User: The target is the YchJ-like middle NTF2-like domain-containing protein from Thermodesulfobacteriota.

Target sequence: MNTGRNDPCPCGSTRKYKKCCASGEDGGVAIPAQLTPAELVRERGAAFCRGDFAFIYDSYHSDSPFRRTFPNRAEYLRYGASTLCDDFRIRECRILKERIAGKEAQVLFYLDTLYQGERSESFELSLFLLTDRGWRYHSSAKMDRGDFSGVIDDFDWDDFVTENGEISF

Starting minibinder: MTAFDLLVELFQGLRKYPDAKNLEEAIDRFEKEEPDEFEELRKRAGNKSDKELKNLLNQFPDEMSPFIQIVFKKLGKKKFR

A model of the two together, with the target as the first chain:
């Protein structure tokens, strides 16, 4: 489907296509440069709830494992929307901790999701990298909620354990 | 070849089918139109343990889980979550 350069962008923004998804830079919607990593986690969750997969794509760092899988933005927008639109829901996203060190940041959060009737509760540790346009999501690690015996709000950095006993990005 | 490399290689093959309506249709067309290439991916996927596949899921944001599960299901790994 071909969108004219002056047409409203199909991603759902009010901008012209040439100023949005067709732009010559990394393309897509502008993500406010001042968003903190924790705010970006929340905005990604809100984007999923409204089906704004352009925001999701653009929130990933260009060097991320995600971008290796989906190096073409239009390809992701097609498959992401069809795969996630009706079947994947975020029931709750709760920011627990954030730490920033120079151009790197980590966010620890609780996530409760539903995919095709199957509920999943996890803790996610996400790595963000700072770019000249703000923070971008690089990579993550997840731990099943059930592997932690305490109350969610008490979960701390040292409680995050992967199967191999280390956290590596 | 890691499980992540298989995921990437599968998606690279799907670039031939830009008019597919969804991921499952694109994979079915890949299998039909390039059966030898697809069977090689299936054989490599068969060598991946359920633990390796779960570790792949755990290295991505949760919204990637549907893509990863669909891909490996089509490659013969019915359930690993």
């Amino acid at each position: 489907m071909n969108t004219g350069r002056n047409d409203p962008c199909p991603c759902g923004s009010t901008r012209k296509y040439k100023k949005c998804c067709a732009s010559g830079e990394d393309g897509g919607v502008a993500i406010p440069a001042q968003l903190t990593p924790a705010e970006l986690v929340r905005e990604r969750g809100a984007a999923f709830c409204r089906g704004d997969f352009a925001f999701i794509y653009d929130s990933y760092h260009s060097d991320s494992p995600f971008r290796r899988t989906f190096p073409n933005r239009a390809e992701y927008l097609r498959y992401g929307a069809s795969t996630l639109c009706d079947d994947f829901r975020i029931r709750e996203c709760r920011i627990l901790k954030e730490r920033i060190a120079g151009k790197e940041a980590q966010v620890l959060f609780y996530l409760d999701t539903l995919y095709q009737g199957e509920r999943s509760e996890s803790f996610e540790l996400s790595l963000f990298l700072l770019t000249d346009r703000g923070w971008r999501y690089h990579s993550s690690a997840k731990m099943d909620r059930g592997d932690f015996s305490g109350v969610i709000d008490d979960f701390d950095w040292d409680d995050f354990v992967t199967e191999n006993g280390e956290i590596s990005f | 070849m890691t499980a992540f490399d298989l995921l990437v290689e599968l998606f690279q093959g799907l670039r031939k089918y830009p008019d597919a309506k969804n991921l499952e249709e694109a994979i079915d067309r890949f299998e039909k139109e390039e059966p030898d290439e697809f069977e090689e991916l299936r054989k490599r996927a068969g060598n991946k343990s359920d633990k390796e596949l779960k570790n792949l899921l755990n290295q991505f944001p949760d919204e990637m889980s549907p893509f990863i599960q669909i891909v490996f299901k089509k490659l013969g790994k019915k359930k690993f979550r």

Advisor: Every structure and outcome here is a computed prediction, untested by experiment.

User: Does the binder lose or gain affinity with p.Leu7His + p.Phe11Thr + p.Pro61Glu?

Advisor: It loses much of its predicted affinity. Originally, binder Leu7 and Phe11 cover target Thr69, Phe11 also meets target Phe70, and binder Pro61 rests against target Tyr60 and Tyr137. The candidate cannot be placed reliably, perhaps because polar replacements weaken this nonpolar packing.

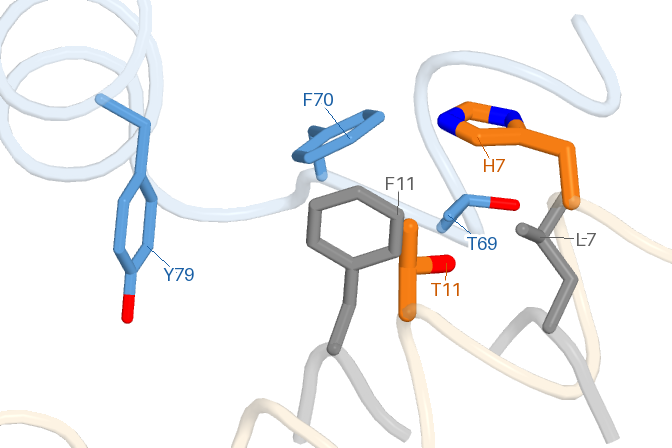
Binder p.Leu7His + p.Phe11Thr beside target Thr69, Phe70 and Tyr79, with old side chains gray, new ones orange and target residues blue. Here and below, any dashes link polar atoms that lie close in one sampled model; the description keeps to bonds found in a majority of the models.

User: After p.Asn58Tyr + p.Phe60Tyr + p.Phe67Tyr, does it bind more or less avidly?

Advisor: Far less avidly, the prediction says, with no dependable binding arrangement. Beforehand, the backbones of binder Asn58 and Phe60 hydrogen-bond to target Lys142 and Ser140, respectively. Binder Phe67 sits among target Phe70, Tyr76, Tyr79 and Leu84, where an added hydroxyl might fit poorly, though any of the mutations could be responsible.

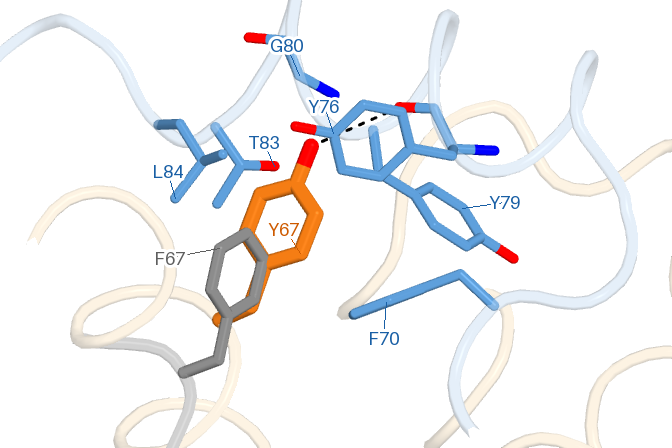
Binder p.Phe67Tyr among target Phe70, Tyr76, Tyr79 and Leu84.

User: Does p.Phe4Trp + p.Arg15Lys + p.Phe67Leu retain less affinity than the best design so far?

Advisor: No, its predicted affinity is about the same. Binder Leu67 keeps only target Phe70 and Leu84 from the ring's former partners. Binder Trp4 trades target Arg68 for Phe66 and Thr69, while binder position 15 remains peripheral.

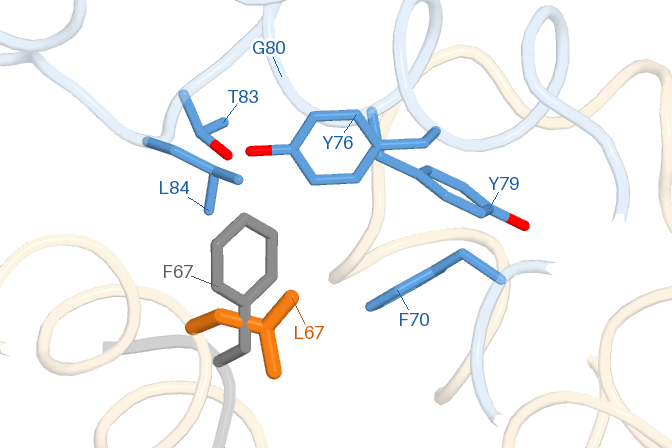
Binder p.Phe67Leu among target Phe70, Tyr76, Tyr79 and Leu84.

User: Good or bad for binding: p.Phe11Tyr + p.Ala26Tyr + p.Leu57Tyr?

Advisor: Very bad, as modelled. Before mutation, binder Phe11 lies against target Thr69 and Phe70, binder Ala26 grazes target Tyr79, and binder Leu57's backbone bonds to target Lys142. The larger tyrosines may cause crowding, but there is no trustworthy complex to show it.

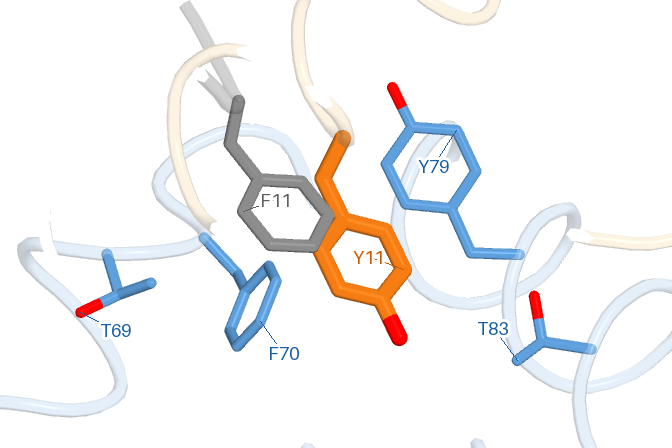
Binder p.Phe11Tyr beside target Thr69, Phe70 and Tyr79.

User: Does p.Phe4Tyr + p.Leu23Met + p.Pro66Leu lose or gain affinity?

Advisor: It loses predicted affinity heavily. Binder Tyr4 adds hydrogen bonds to target Pro65 and Thr69, binder Met23 meets target Tyr79, and binder Leu66 keeps proline's partners, target Leu84, Phe88 and Tyr115. Hydrogen bonds to target Ser140 and Thr113 disappear elsewhere, however, hinting at a disturbed fit.

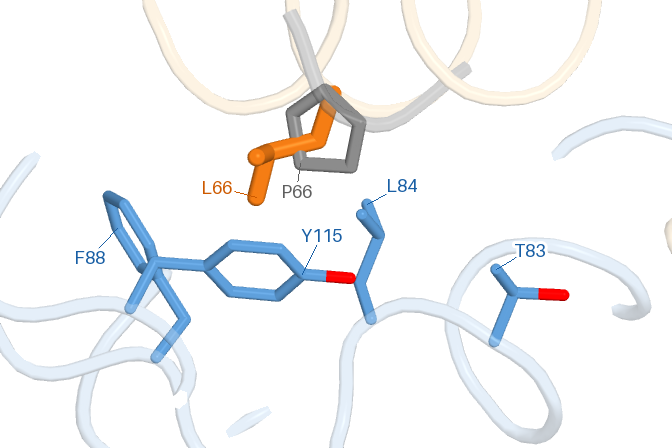
Binder p.Pro66Leu beside target Leu84, Phe88 and Tyr115.

User: After p.Ala26Glu alone, is binding more or less avid?

Advisor: Much less avid in the prediction, which finds no convincing placement. This alanine in the binder's second helix only skims target Tyr79, so the spot may lack room for a longer side chain or tolerate charge poorly.

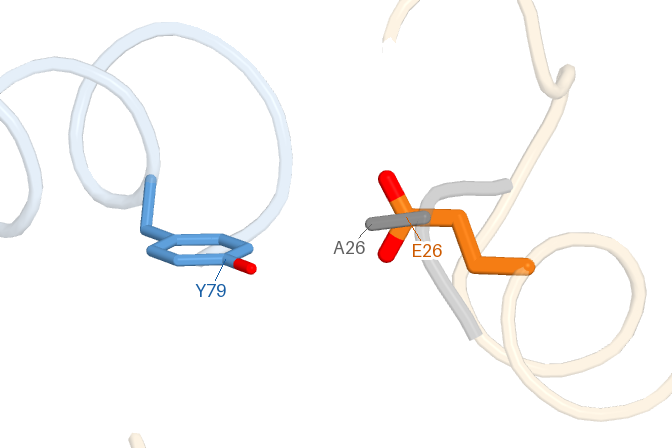
Binder p.Ala26Glu near target Tyr79.

User: Does p.Pro61Ser retain less affinity?

Advisor: No, it is predicted to hold more, and replaces the starting design as the best so far. The loop proline lies against target Tyr60 and Tyr137. Serine keeps the latter contact and hydrogen-bonds to target Arg44 and, through its backbone, target Ser140. It offers a hydroxyl and a backbone NH that proline lacks, which plausibly suits this polar patch.

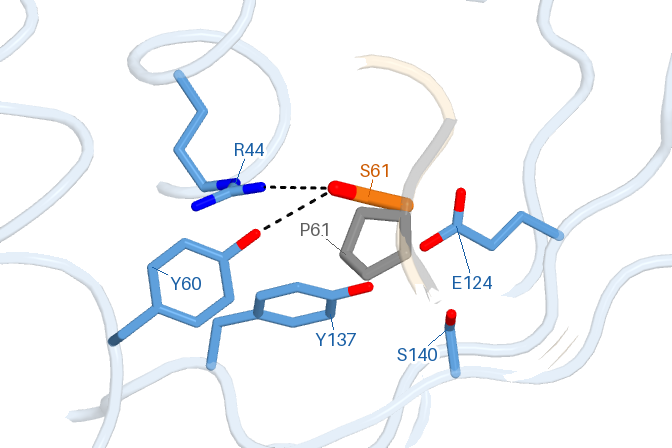
Binder p.Pro61Ser with target Arg44, Tyr60, Tyr137 and Ser140.

User: Good or bad for binding: p.Phe30Leu + p.Asp62Ala + p.Pro66Val?

Advisor: Good, by prediction, and all three carry forward. Binder Ala62 keeps target Phe88 but gives up aspartate's hydrogen bond to target Thr113 and salt bridge to Lys142. Binder Val66 keeps proline's partners, and binder position 30 makes no lasting contact either way. Removing a charge from hydrophobic surroundings may help, but no mutation is isolated.

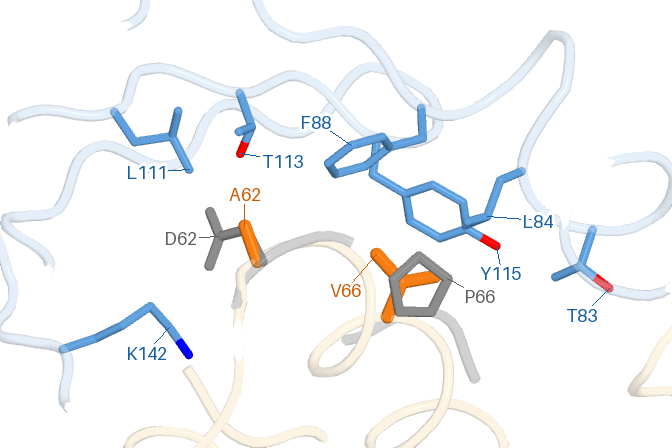
Binder p.Asp62Ala + p.Pro66Val with target Leu84, Phe88, Thr113 and Tyr115.

User: Is affinity lost or gained with p.Val8Glu + p.Lys21Tyr + p.Asn22Tyr?

Advisor: Neither, as computed, so these are not kept. From positions previously in glancing contact, binder Glu8 forms a salt bridge with target Arg68 and binder Tyr21 lies against target Arg78 and Ser82. Binder position 22 still meets target Ser82. The added contacts bring no evident benefit.

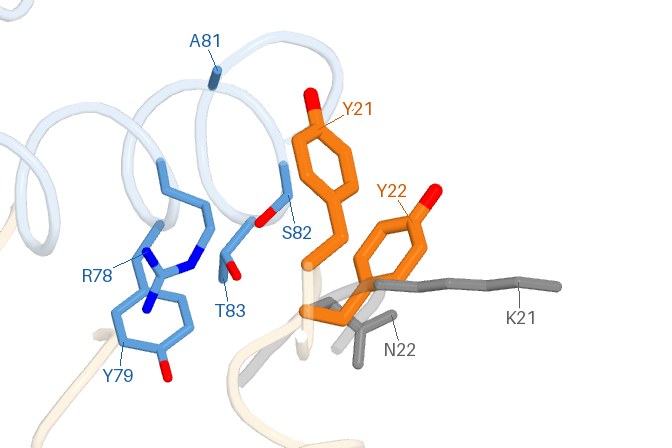
Binder p.Lys21Tyr + p.Asn22Tyr near target Arg78 and Ser82.

User: After p.Pro18Ile + p.Leu57Ala + p.Phe60Tyr, does it bind more or less avidly?

Advisor: Less avidly, according to the prediction. Binder Ile18 adds packing against target Glu75 and Arg78, and binder Tyr60 adds a hydrogen bond to target Thr69. Binder Ala57 and Ser65 lose hydrogen bonds to target Lys142, which may matter more, although binder Asn58 gains one.

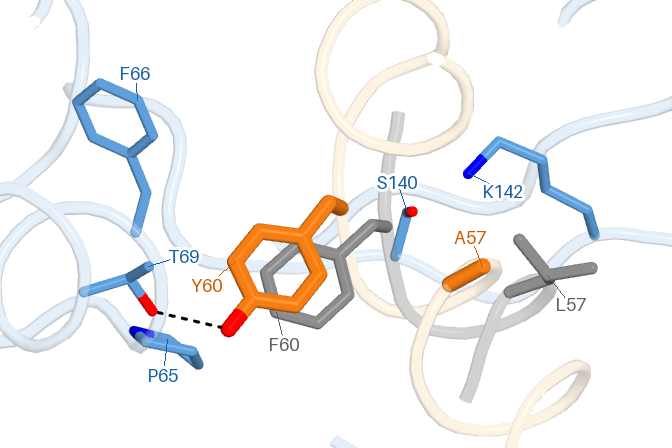
Binder p.Leu57Ala + p.Phe60Tyr with target Pro65, Thr69 and Lys142.

User: Does p.Phe4Ile + p.Ala62Arg + p.Phe67Met retain less affinity?

Advisor: Yes, it is expected to retain far less. Binder Ile4 only brushes target Pro65 and Arg68, and binder Met67 loses target Tyr76 and Thr83. Binder Arg62 hydrogen-bonds to target Thr113 but brings charge beside target Phe88 and Leu111, possibly compounding the thinner packing.

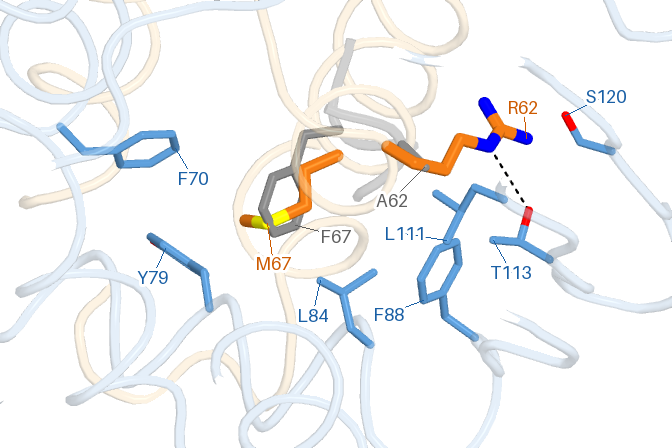
Binder p.Ala62Arg + p.Phe67Met with target Phe70, Leu84, Phe88 and Leu111.

User: Good or bad for binding: p.Phe4Tyr + p.Leu23Tyr + p.Phe60Arg?

Advisor: Very bad, in the prediction. Binder Tyr4 swaps packing for hydrogen bonds, and binder Arg60 loses target Pro65. Binder Tyr23 presses against target Phe70 and Tyr79, while binder Phe11 and Phe67 lose that same Tyr79, suggesting that the new ring displaces its neighbours.

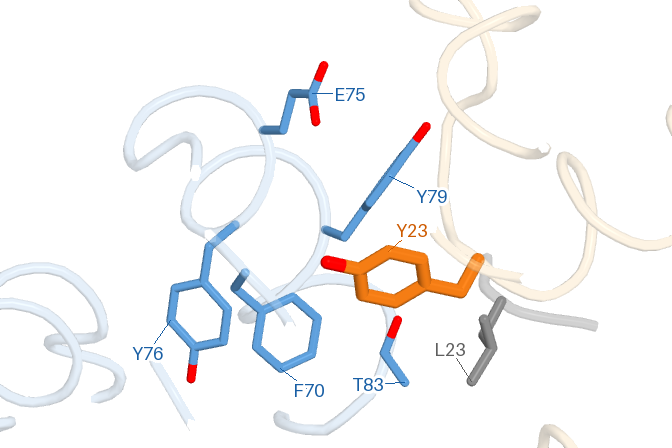
Binder p.Leu23Tyr beside target Phe70, Tyr79 and Thr83.

User: Does p.Pro18Glu + p.Gln59Ser + p.Phe60His lose or gain affinity?

Advisor: It gains predicted affinity and becomes the best design so far. Binder Glu18 rests against target Arg78 in place of a backbone hydrogen bond, and binder Ser59 still just grazes target Ser140. Binder His60 keeps the backbone bond to target Lys142 but loses target Pro65. Attraction between glutamate and arginine may contribute, but the contacts don't clearly explain the gain.

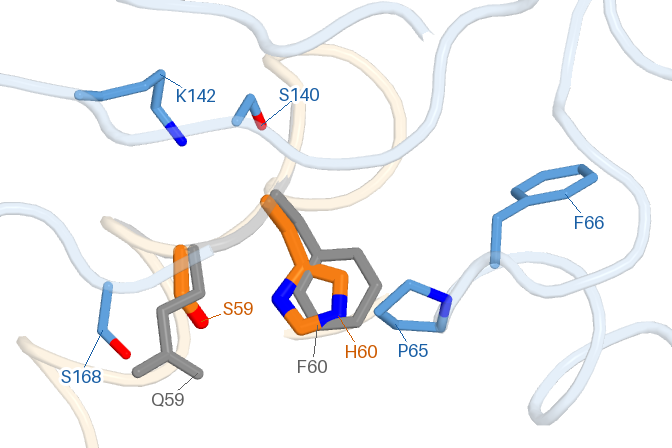
Binder p.Gln59Ser + p.Phe60His near target Pro65, Ser140 and Lys142.

User: After p.Phe4Glu, is binding more or less avid?

Advisor: Apparently neither; modelled binding looks unchanged, and the phenylalanine stays. Its ring lies against target Pro65 and Arg68, which glutamate hardly reaches, so that packing seems dispensable.

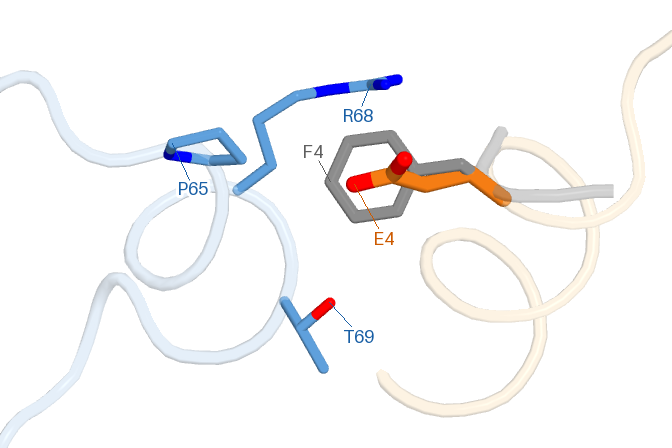
Binder p.Phe4Glu near target Pro65 and Arg68.

User: Does p.Lys48Phe + p.Asn55Gln + p.Leu57Ile retain less affinity?

Advisor: No, computed affinity is about level, and the candidate is set aside. Binder position 48 still lacks a stable contact, and binder Gln55 merely skims target Glu163 and Asn164. Binder Ile57 preserves leucine's backbone bond to target Lys142, consistent with a conservative swap.

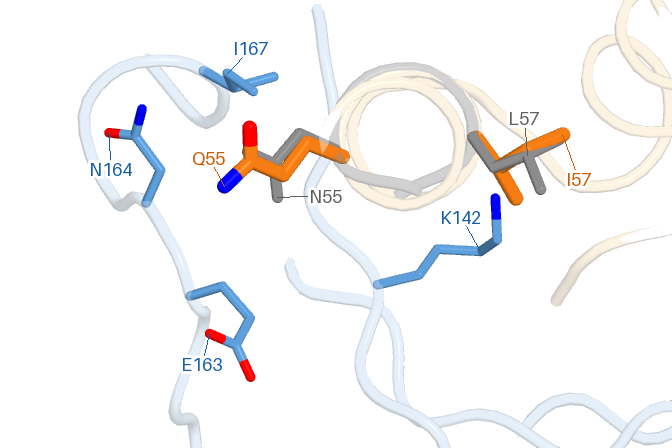
Binder p.Asn55Gln + p.Leu57Ile near target Lys142, Glu163 and Asn164.

User: Good or bad for binding: p.Phe4Leu + p.His60Phe + p.Phe67Leu?

Advisor: Bad, as predicted. Binder Leu4 loses target Arg68, and binder Leu67 loses target Tyr76 and Tyr79. Binder Phe60 gains packing against target Pro65 and Phe66, but nearby backbone bonds rearrange and binder Glu63 loses its salt bridge to target Arg44, a possible source of the decline.

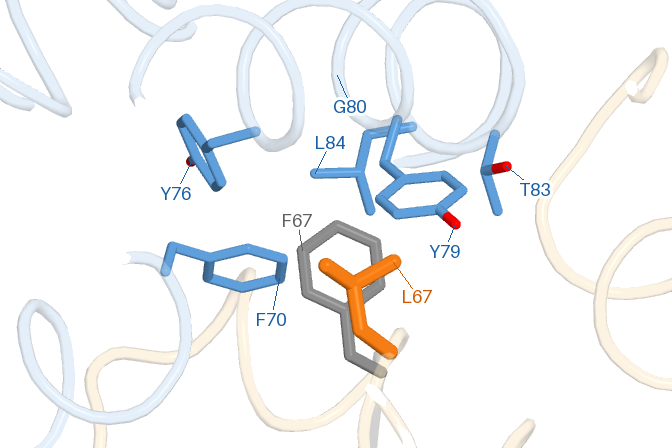
Binder p.Phe67Leu with target Phe70, Tyr76, Tyr79 and Thr83.

User: Does p.Phe67Leu alone lose or gain affinity?

Advisor: Neither gain nor loss is predicted, so it is not adopted. Leucine gives up target Tyr76 and Tyr79 but holds Phe70, Thr83 and Leu84, apparently enough hydrophobic contact. The previous candidate's decline therefore probably involves its other mutations.

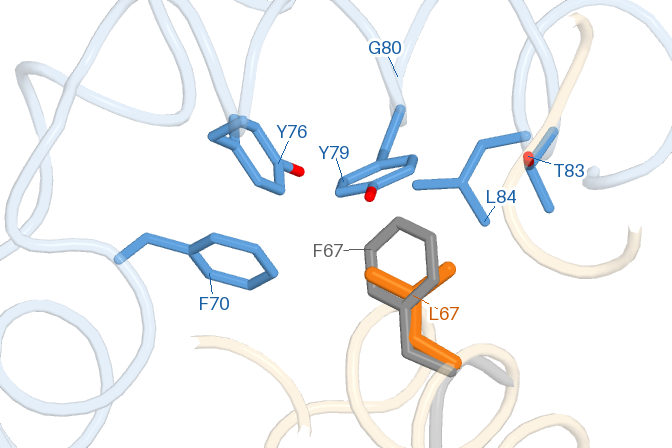
Binder p.Phe67Leu among target Phe70, Thr83 and Leu84.

User: After p.Ala62Ile + p.Glu63Gln + p.Val66Ile, does it bind more or less avidly?

Advisor: Far less avidly, as modelled. Binder Gln63 keeps target Phe48 but loses glutamate's salt bridge to target Arg44, hydrogen bond to Tyr60 and packing against Leu84 and Phe88. Binder Ile62 adds target Leu111, and binder Ile66 keeps valine's partners. The missing charge is a likely cause, though added bulk could contribute.

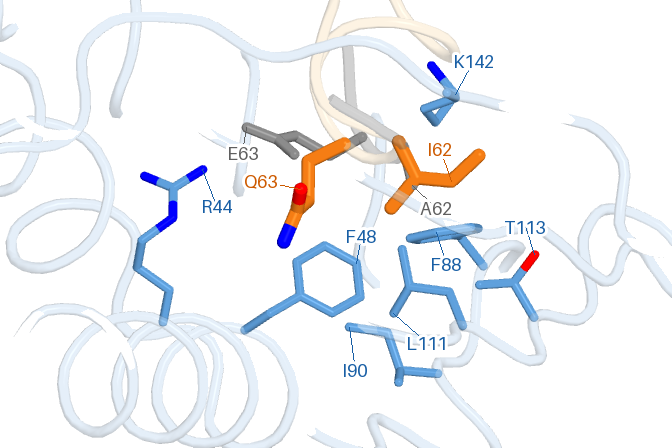
Binder p.Ala62Ile + p.Glu63Gln with target Arg44, Phe48, Phe88 and Leu111.

User: Which design is best overall?

Advisor: The one carrying p.Pro18Glu + p.Phe30Leu + p.Gln59Ser + p.Phe60His + p.Pro61Ser + p.Asp62Ala + p.Pro66Val, predicted to bind far better than the start.

Final sequence: MTAFDLLVELFQGLRKYEDAKNLEEAIDRLEKEEPDEFEELRKRAGNKSDKELKNLLNSHSAEMSVFIQIVFKKLGKKKFR

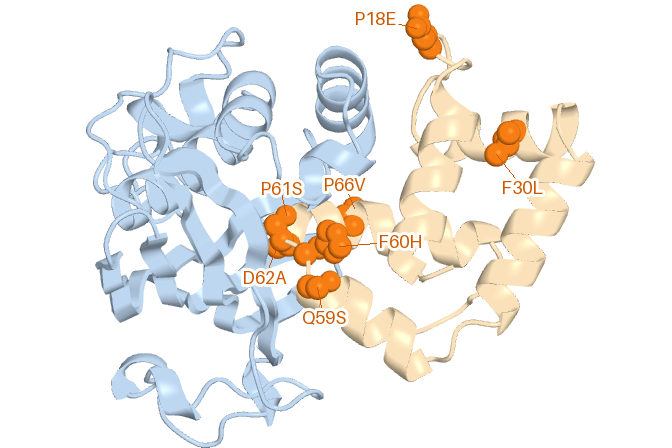
The final complex, with the target pale blue, the binder pale orange and side chains that differ from the start as orange spheres.

User: What does this target want from a binder?

Advisor: The predictions favor an interface centred on the binder's fifth helix and preceding loop. Serine at 61, hydrogen-bonding near target Tyr137 and Ser140, is the only improvement shown alone. Combined mutations suggest a small, uncharged residue at binder 62, glutamate at 63 facing target Arg44 and Tyr60, and compact valine at binder 66 against target Leu84, Phe88 and Tyr115. Hydrophobic binder residues cover target Phe70: Phe11, Met64, and phenylalanine or leucine at 67. The backbones of binder 57, 58 and 60 hold target Lys142, while binder position 4 can do without its ring.

The predictions disfavor glutamate at binder 26. Less certainly, because the mutations come in groups, they disfavor polar replacements at binder 7 and 11, extra bulk at 23, 62 and 66, and losing the charge at 63. Extra contacts alone do not ensure better predicted binding.